User: What surface does the binder cover on this target, an Nmd3 N-terminal domain-containing protein from a Candidatus Woesearchaeota archaeon?

Target sequence: MQKQKHAKYYEGILQLRNPTKEIISFVRKKIEKSRTNIAKEIRLKNGIDLYLSSQRFTRQLGLLLQKRFPGILITSRKLHTISKKTGKRLYRVTVLFKYLPIKLGKQITFKGMKLTVVQIERNTIIAKELSGKKHKIKLKELADLILP

Starting minibinder: NEELKKSVRKVIDKLIKKLKELRKSGISAAEIAEVMEDFFNDEMVELFDEWEGEDDEETDELYDELYDFWDDIQDELLEEEAEEEEEKKEEKQ

Folding the sequences together gives this model.
Amino acid sequence: MQKQKHAKYYEGILQLRNPTKEIISFVRKKIEKSRTNIAKEIRLKNGIDLYLSSQRFTRQLGLLLQKRFPGILITSRKLHTISKKTGKRLYRVTVLFKYLPIKLGKQITFKGMKLTVVQIERNTIIAKELSGKKHKIKLKELADLILP
Amino acid sequence: NEELKKSVRKVIDKLIKKLKELRKSGISAAEIAEVMEDFFNDEMVELFDEWEGEDDEETDELYDELYDFWDDIQDELLEEEAEEEEEKKEEKQ
Repeated sequence: MQKQKHAKYYEGILQLRNPTKEIISFVRKKIEKSRTNIAKEIRLKNGIDLYLSSQRFTRQLGLLLQKRFPGILITSRKLHTISKKTGKRLYRVTVLFKYLPIKLGKQITFKGMKLTVVQIERNTIIAKELSGKKHKIKLKELADLILP
Repeated sequence: NEELKKSVRKVIDKLIKKLKELRKSGISAAEIAEVMEDFFNDEMVELFDEWEGEDDEETDELYDELYDFWDDIQDELLEEEAEEEEEKKEEKQ
């Protein structure tokens, strides 16, 4: 028989940064179709934190986000407590998804250069100068420049 | 669920094999970590799709085992990245 979890129980925090309405809708629909509960929701100026009852679901949702939307995914795990009843370690995971509004053909400025995005990969983009010279840029570096 | 357990084991075996191949290729730990993360993420998306709807405690425990294994790989590669960066600094000094 499955253990009952009270409404404030959580194992993961999904942190959405710079999300679109589509991203928020995608996340809420996935949660709605699951047994995962939202224990707490914190709205920020540039994002939303969702405290979720399942570590597995939180990690899974992060991967689905990265597959569907361009962005940076960062996952970390911290020991929260050790169960006095079972001695088991209880972990909490934080999954950050930072949406980057990048698409093919977008013009960006990187290190003083005007570049055009010609390819988008999971962790990098390829962007081209007017001369035709290509640059491979990590999404993390780009996020630091585009977003304040 | 015995079929999910087998699928989890298959992913673990693929991770071991892939890591072994990359270590033989001679690329840096940072490059290995990048390839392994992409590989793991692709495998996990396939696993999630295959077992969509499985949402019980046994399922969570099986995925936790897989994530613990993956986290150990990531920790090992991060240590190797740090060691390789220290070696580069010493060579330039």

Reply: It covers the target helix bearing Arg56, Arg59, Gln60, Leu63 and Lys67, along with nearby Arg35, Arg77 and Arg122. The binder meets this largely positive surface with its second and third helices and their connecting loop. All structures and binding effects here are computed, not measured.

User: The first step puts isoleucine in place of the binder's Met44, which rests against target Leu63. What happens?

Reply: The variant ranks lower, and no reliable pose emerges. Isoleucine branches near the backbone and may fit less easily than flexible methionine.

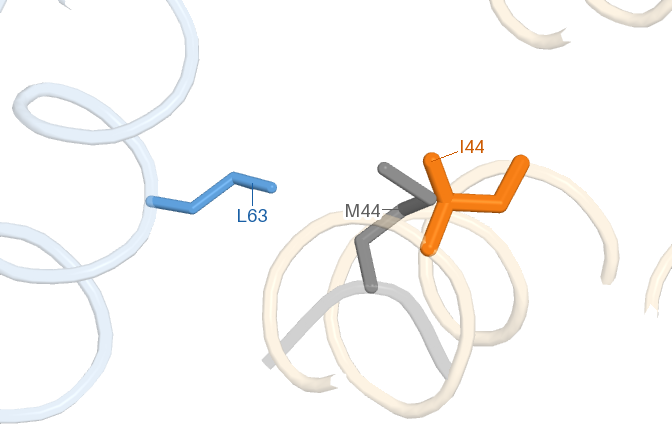
Isoleucine at binder position 44, overlaid on the earlier pose near target Leu63, with the old side chain gray, the new orange and target residues blue. Throughout, dashed lines are the polar contacts of just the one model drawn; the description keeps to bonds found in a majority of the models.

User: What about leucine in place of Val45, which packs against target Lys67, with serine in place of Asp49, which grazes that lysine?

Reply: Predicted affinity is much higher, making this the best design so far. Leu45 reaches both Leu63 and Lys67 on the target, while Ser49 has no lasting contact. The extra hydrophobic reach plausibly helps, though neither substitution is tested alone.

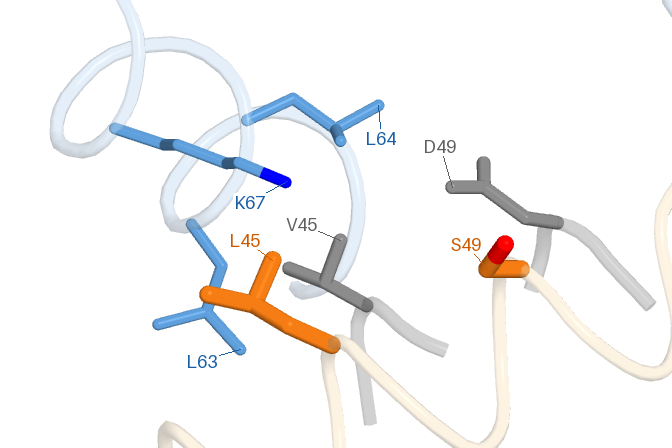
Leu45 and Ser49 with target Leu63, Leu64 and Lys67.

User: Next come arginine in place of Met44, now just brushing target Leu63, and methionine in place of the new Leu45.

Reply: That pair is far inferior by the score, with no dependable pose. Arginine adds positive charge near a positive surface, and methionine may fill the leucine's space poorly. Either could be responsible.

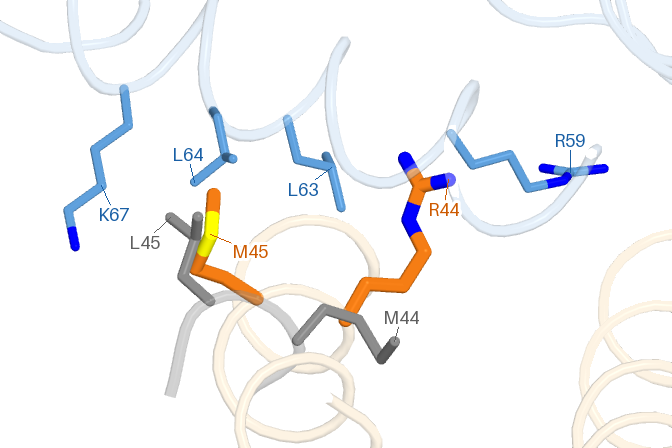
Arg44 and Met45 with target Arg59, Leu63, Leu64 and Lys67.

User: And aspartate in place of Glu34, which forms a salt bridge with target Lys138?

Reply: It is predicted to be helpful and joins the best design so far. The bridge survives as the binder shifts: Leu45 gains target Leu64, Phe48 gains target Arg56 and Arg59, and Asp55 loses contacts with target Arg35. The shorter acid may favor a position with better central packing.

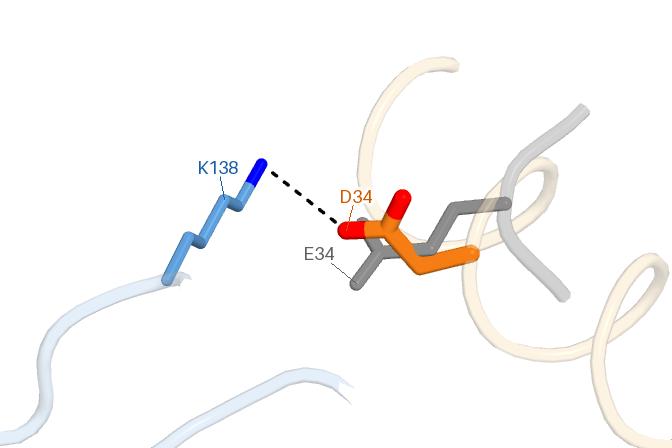
Asp34 with target Lys138.

User: How about histidine in place of Phe40 and leucine in place of Glu90? Neither original residue steadily touches the target.

Reply: This ranks higher, so both are carried forward. Neither new residue makes steady contact either, but Trp51 now packs against target Arg56, and Tyr67 against target Gln55. Any effect seems indirect, and the contacts don't reveal which substitution matters.

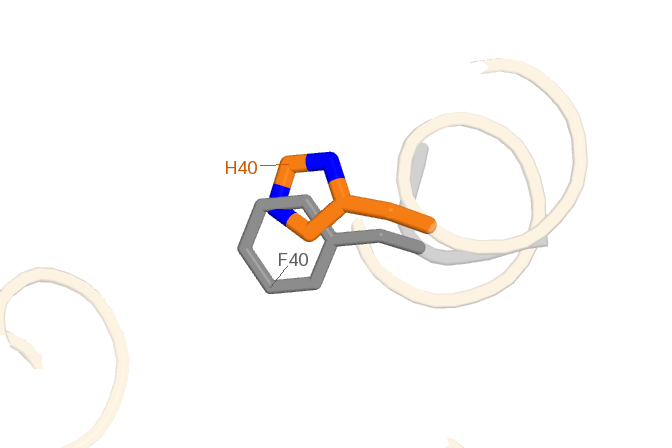
His40, with no target residue close enough to draw.

User: Suppose we put glutamate in place of Asp71, which pairs with target Arg77.

Reply: Predicted affinity is much lower. The salt bridge remains, but the binder moves. Despite new contacts elsewhere, Asn41 loses target Leu63 and Gln66, and Leu45 loses target Leu64. The longer acid probably holds its partner at the expense of that packing.

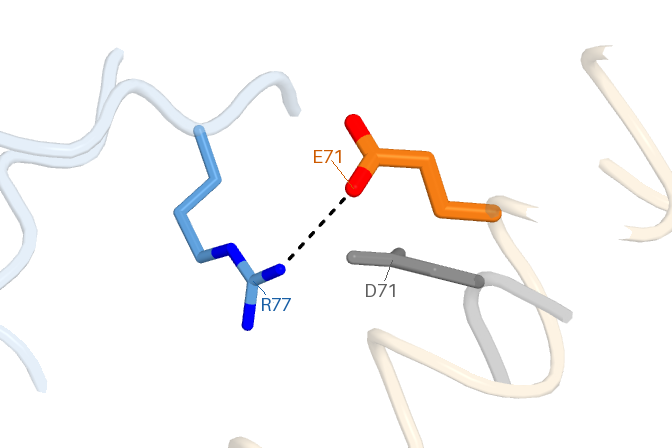
Glu71 with target Arg77.

User: Now take leucine in place of Phe48, which lies against target Arg56, Arg59, Gln60 and Leu63, and proline in place of Asp56, which skims target Met1 and Lys3.

Reply: Together they are predicted to be very harmful, leaving no trustworthy pose. Leucine lacks the broad ring that spans those side chains, while proline restricts the loop and removes a negative charge. Both could contribute.

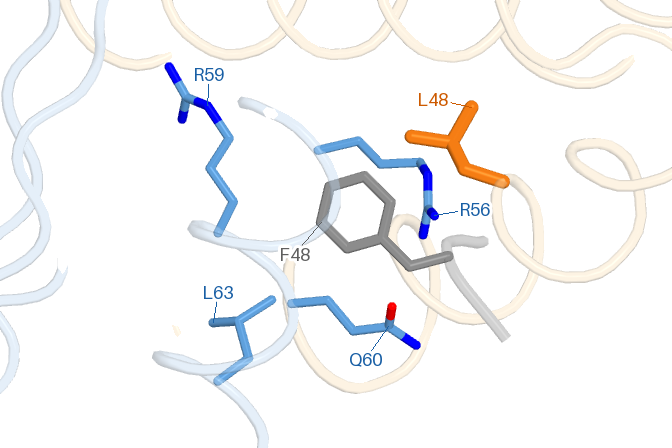
Leu48, overlaid on the earlier pose, with target Arg56, Arg59, Gln60 and Leu63.

User: What if proline in place of Asp56 comes with aspartate in place of Glu57, which touches target Met1 and bridges to target Lys88?

Reply: The design ranks far lower. Pro56 hardly meets target Arg56, and Asp57 keeps the bridge but loses Met1. The binder shifts, and Asn41 and Leu45 lose the same contacts as with Glu71. An altered loop or shorter acid may pull the helices out of position.

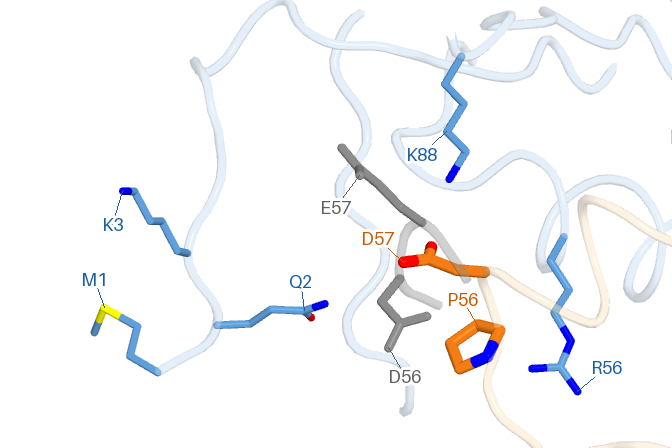
Pro56 and Asp57 with target Met1, Gln2, Lys3, Arg56 and Lys88.

User: And aspartate in place of Glu57, paired with aspartate in place of Gln74, which has no regular target contact?

Reply: By the score it is greatly inferior, and the pose is uncertain. Asp57 appearing in both variants suggests that glutamate's reach matters, without proving it.

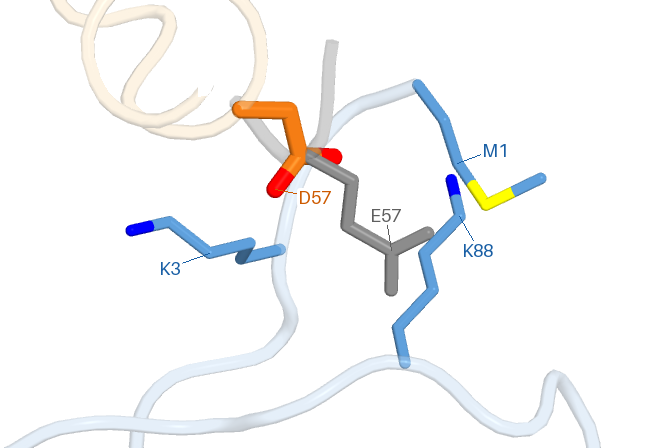
Asp57, overlaid on the earlier pose, with target Met1, Lys3 and Lys88.

User: Another step combines proline in place of Asp56 with asparagine in place of Asp38, which hydrogen-bonds to target Arg122 and Asn123.

Reply: It ranks much lower, without a convincing pose. Two negative charges disappear, plausibly weakening attraction to the target. Every variant containing Pro56 fares badly, although each carries another substitution.

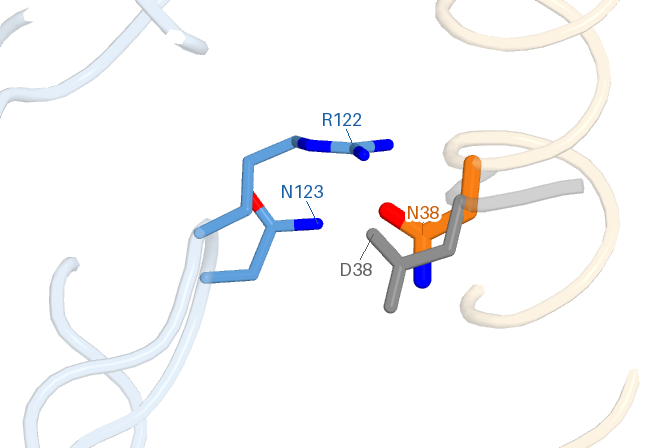
Asn38, overlaid on the earlier pose, with target Arg122 and Asn123.

User: What about glutamate in place of Ser49 and glutamine in place of Gly53? The originals lightly touch target Gln60 and Arg35, respectively.

Reply: Predicted affinity is far lower, and the binder has no well-defined placement. Larger side chains may crowd the interface, or the loop may need glycine's flexibility. Extra negative charge is evidently not enough.

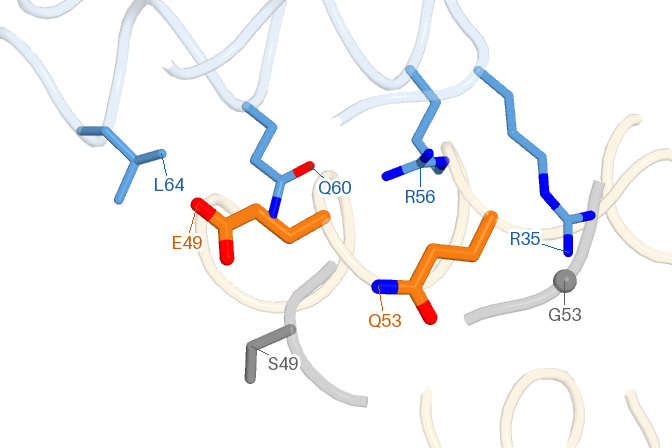
Glu49 and Gln53, overlaid on the earlier pose, with target Arg35, Arg56, Gln60 and Leu64.

User: Consider glutamate in place of Asp55 and phenylalanine in place of Tyr67. Asp55 hydrogen-bonds to target Ser54 and bridges to target Arg56, while Tyr67 packs against target Gln55 and Arg59.

Reply: The combination is predicted to be strongly harmful. Glu55 only grazes target Arg35, and Phe67 lies against target Arg56, Arg59, Gln60 and Leu63. In this shifted pose, Phe48 loses both arginines. Either the longer acid or the missing hydroxyl could favor the rearrangement.

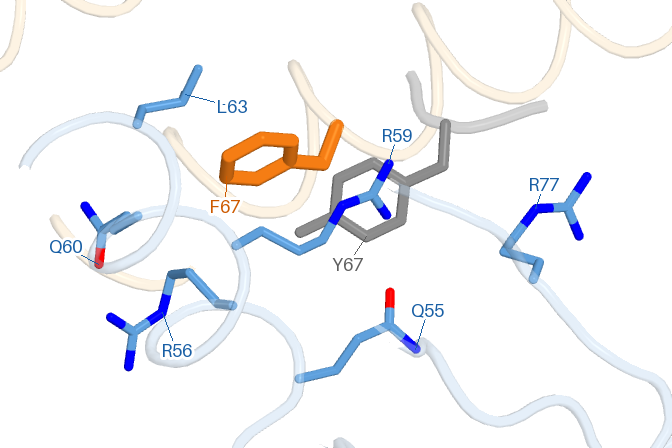
Phe67 with target Gln55, Arg56, Arg59, Gln60, Leu63 and Arg77.

User: What if phenylalanine in place of Tyr67 comes instead with serine in place of Glu57, the partner of target Met1 and Lys88?

Reply: That is inferior by the score. Ser57 loses the salt bridge and scarcely reaches Met1. Phe67 keeps the tyrosine's partners and adds target Arg56, but the binder shifts and Trp51 loses that arginine. Serine's short, uncharged side chain is a plausible cause, though phenylalanine may share responsibility.

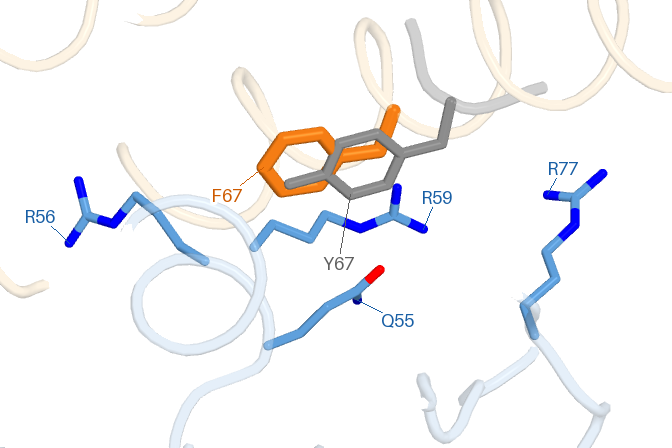
Phe67 with target Gln55, Arg56, Arg59 and Arg77.

User: And serine in place of Asn41, which packs against target Leu63 and hydrogen-bonds to target Gln66?

Reply: This ranks lower. Ser41 touches target Arg122 instead, and the shifted binder gains salt bridges while Phe48 and Trp51 lose their arginine packing. Serine is probably too short to hold asparagine's contacts.

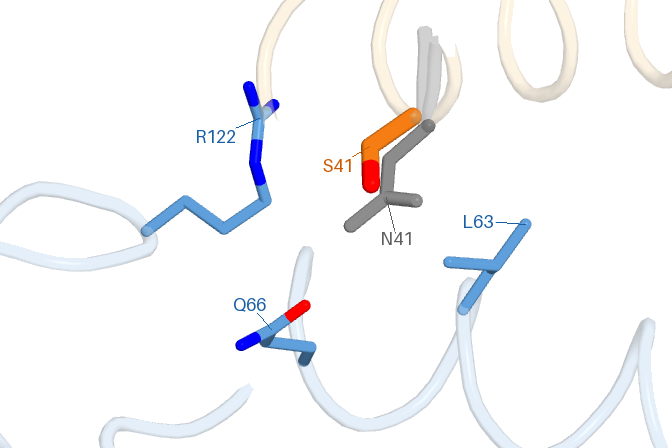
Ser41 with target Leu63, Gln66 and Arg122.

User: What about aspartate in place of Tyr63, which rests on target Arg56, and glutamine in place of Asp64, which bridges to target Arg77 and touches target Tyr91?

Reply: Predicted affinity is much lower, with no credible pose. Removing both an aromatic surface and a well-placed charge likely costs more than the new acid supplies, but their shares cannot be separated.

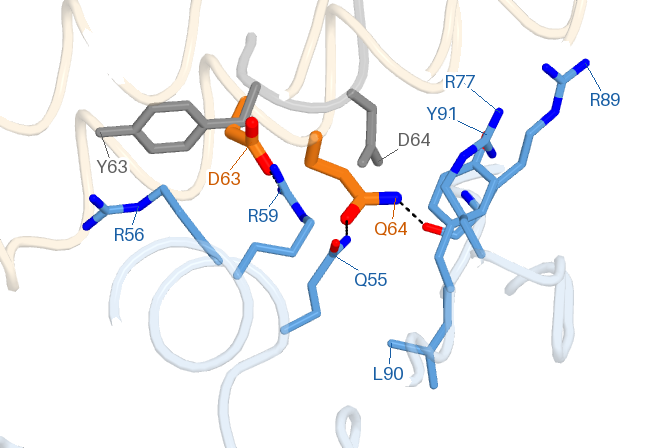
Asp63 and Gln64 with target Gln55, Arg56, Arg59, Arg77, Arg89, Leu90 and Tyr91.

User: Which design comes out best overall?

Reply: The one carrying Asp34, His40, Leu45, Ser49 and Leu90. It ranks far higher than the start, and its interface is predicted with confidence.

Final sequence: NEELKKSVRKVIDKLIKKLKELRKSGISAAEIADVMEDFHNDEMLELFSEWEGEDDEETDELYDELYDFWDDIQDELLEEEAEEEEEKKLEKQ

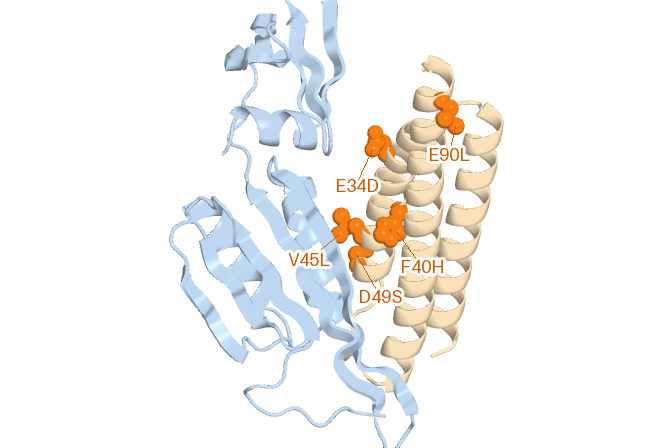
The final complex, with the target pale blue, the binder pale orange and side chains that differ from the start as orange spheres.

User: So what does this target want from a binder?

Reply: The predictions favor a packed center surrounded by precisely placed acids. Binder Leu45 covers target Leu63 and Leu64, and Asn41 reaches target Leu63 and Gln66. The binder's aromatic Phe48, Trp51, Tyr63 and Tyr67 lie against the target stretch from Gln55 to Leu63, especially its arginines.

Around them, binder Asp34 pairs with target Lys138, Asp38 and Asp42 with target Arg122, and Asp55 with target Arg56. Binder Glu57 and Glu61 meet target Lys88, while Asp64, Asp68 and Asp71 meet target Arg77. Length matters as well as charge, since aspartate is favored over glutamate at both 34 and 71.

The predictions argue against isoleucine at binder position 44 and serine at 41. Less certainly, because these changes come in pairs, they discourage removing aromatic rings or interface acids, shortening Glu57, enlarging Ser49 or Gly53, and putting proline at 56. Above all, they disfavor keeping or adding a salt bridge at the cost of central packing.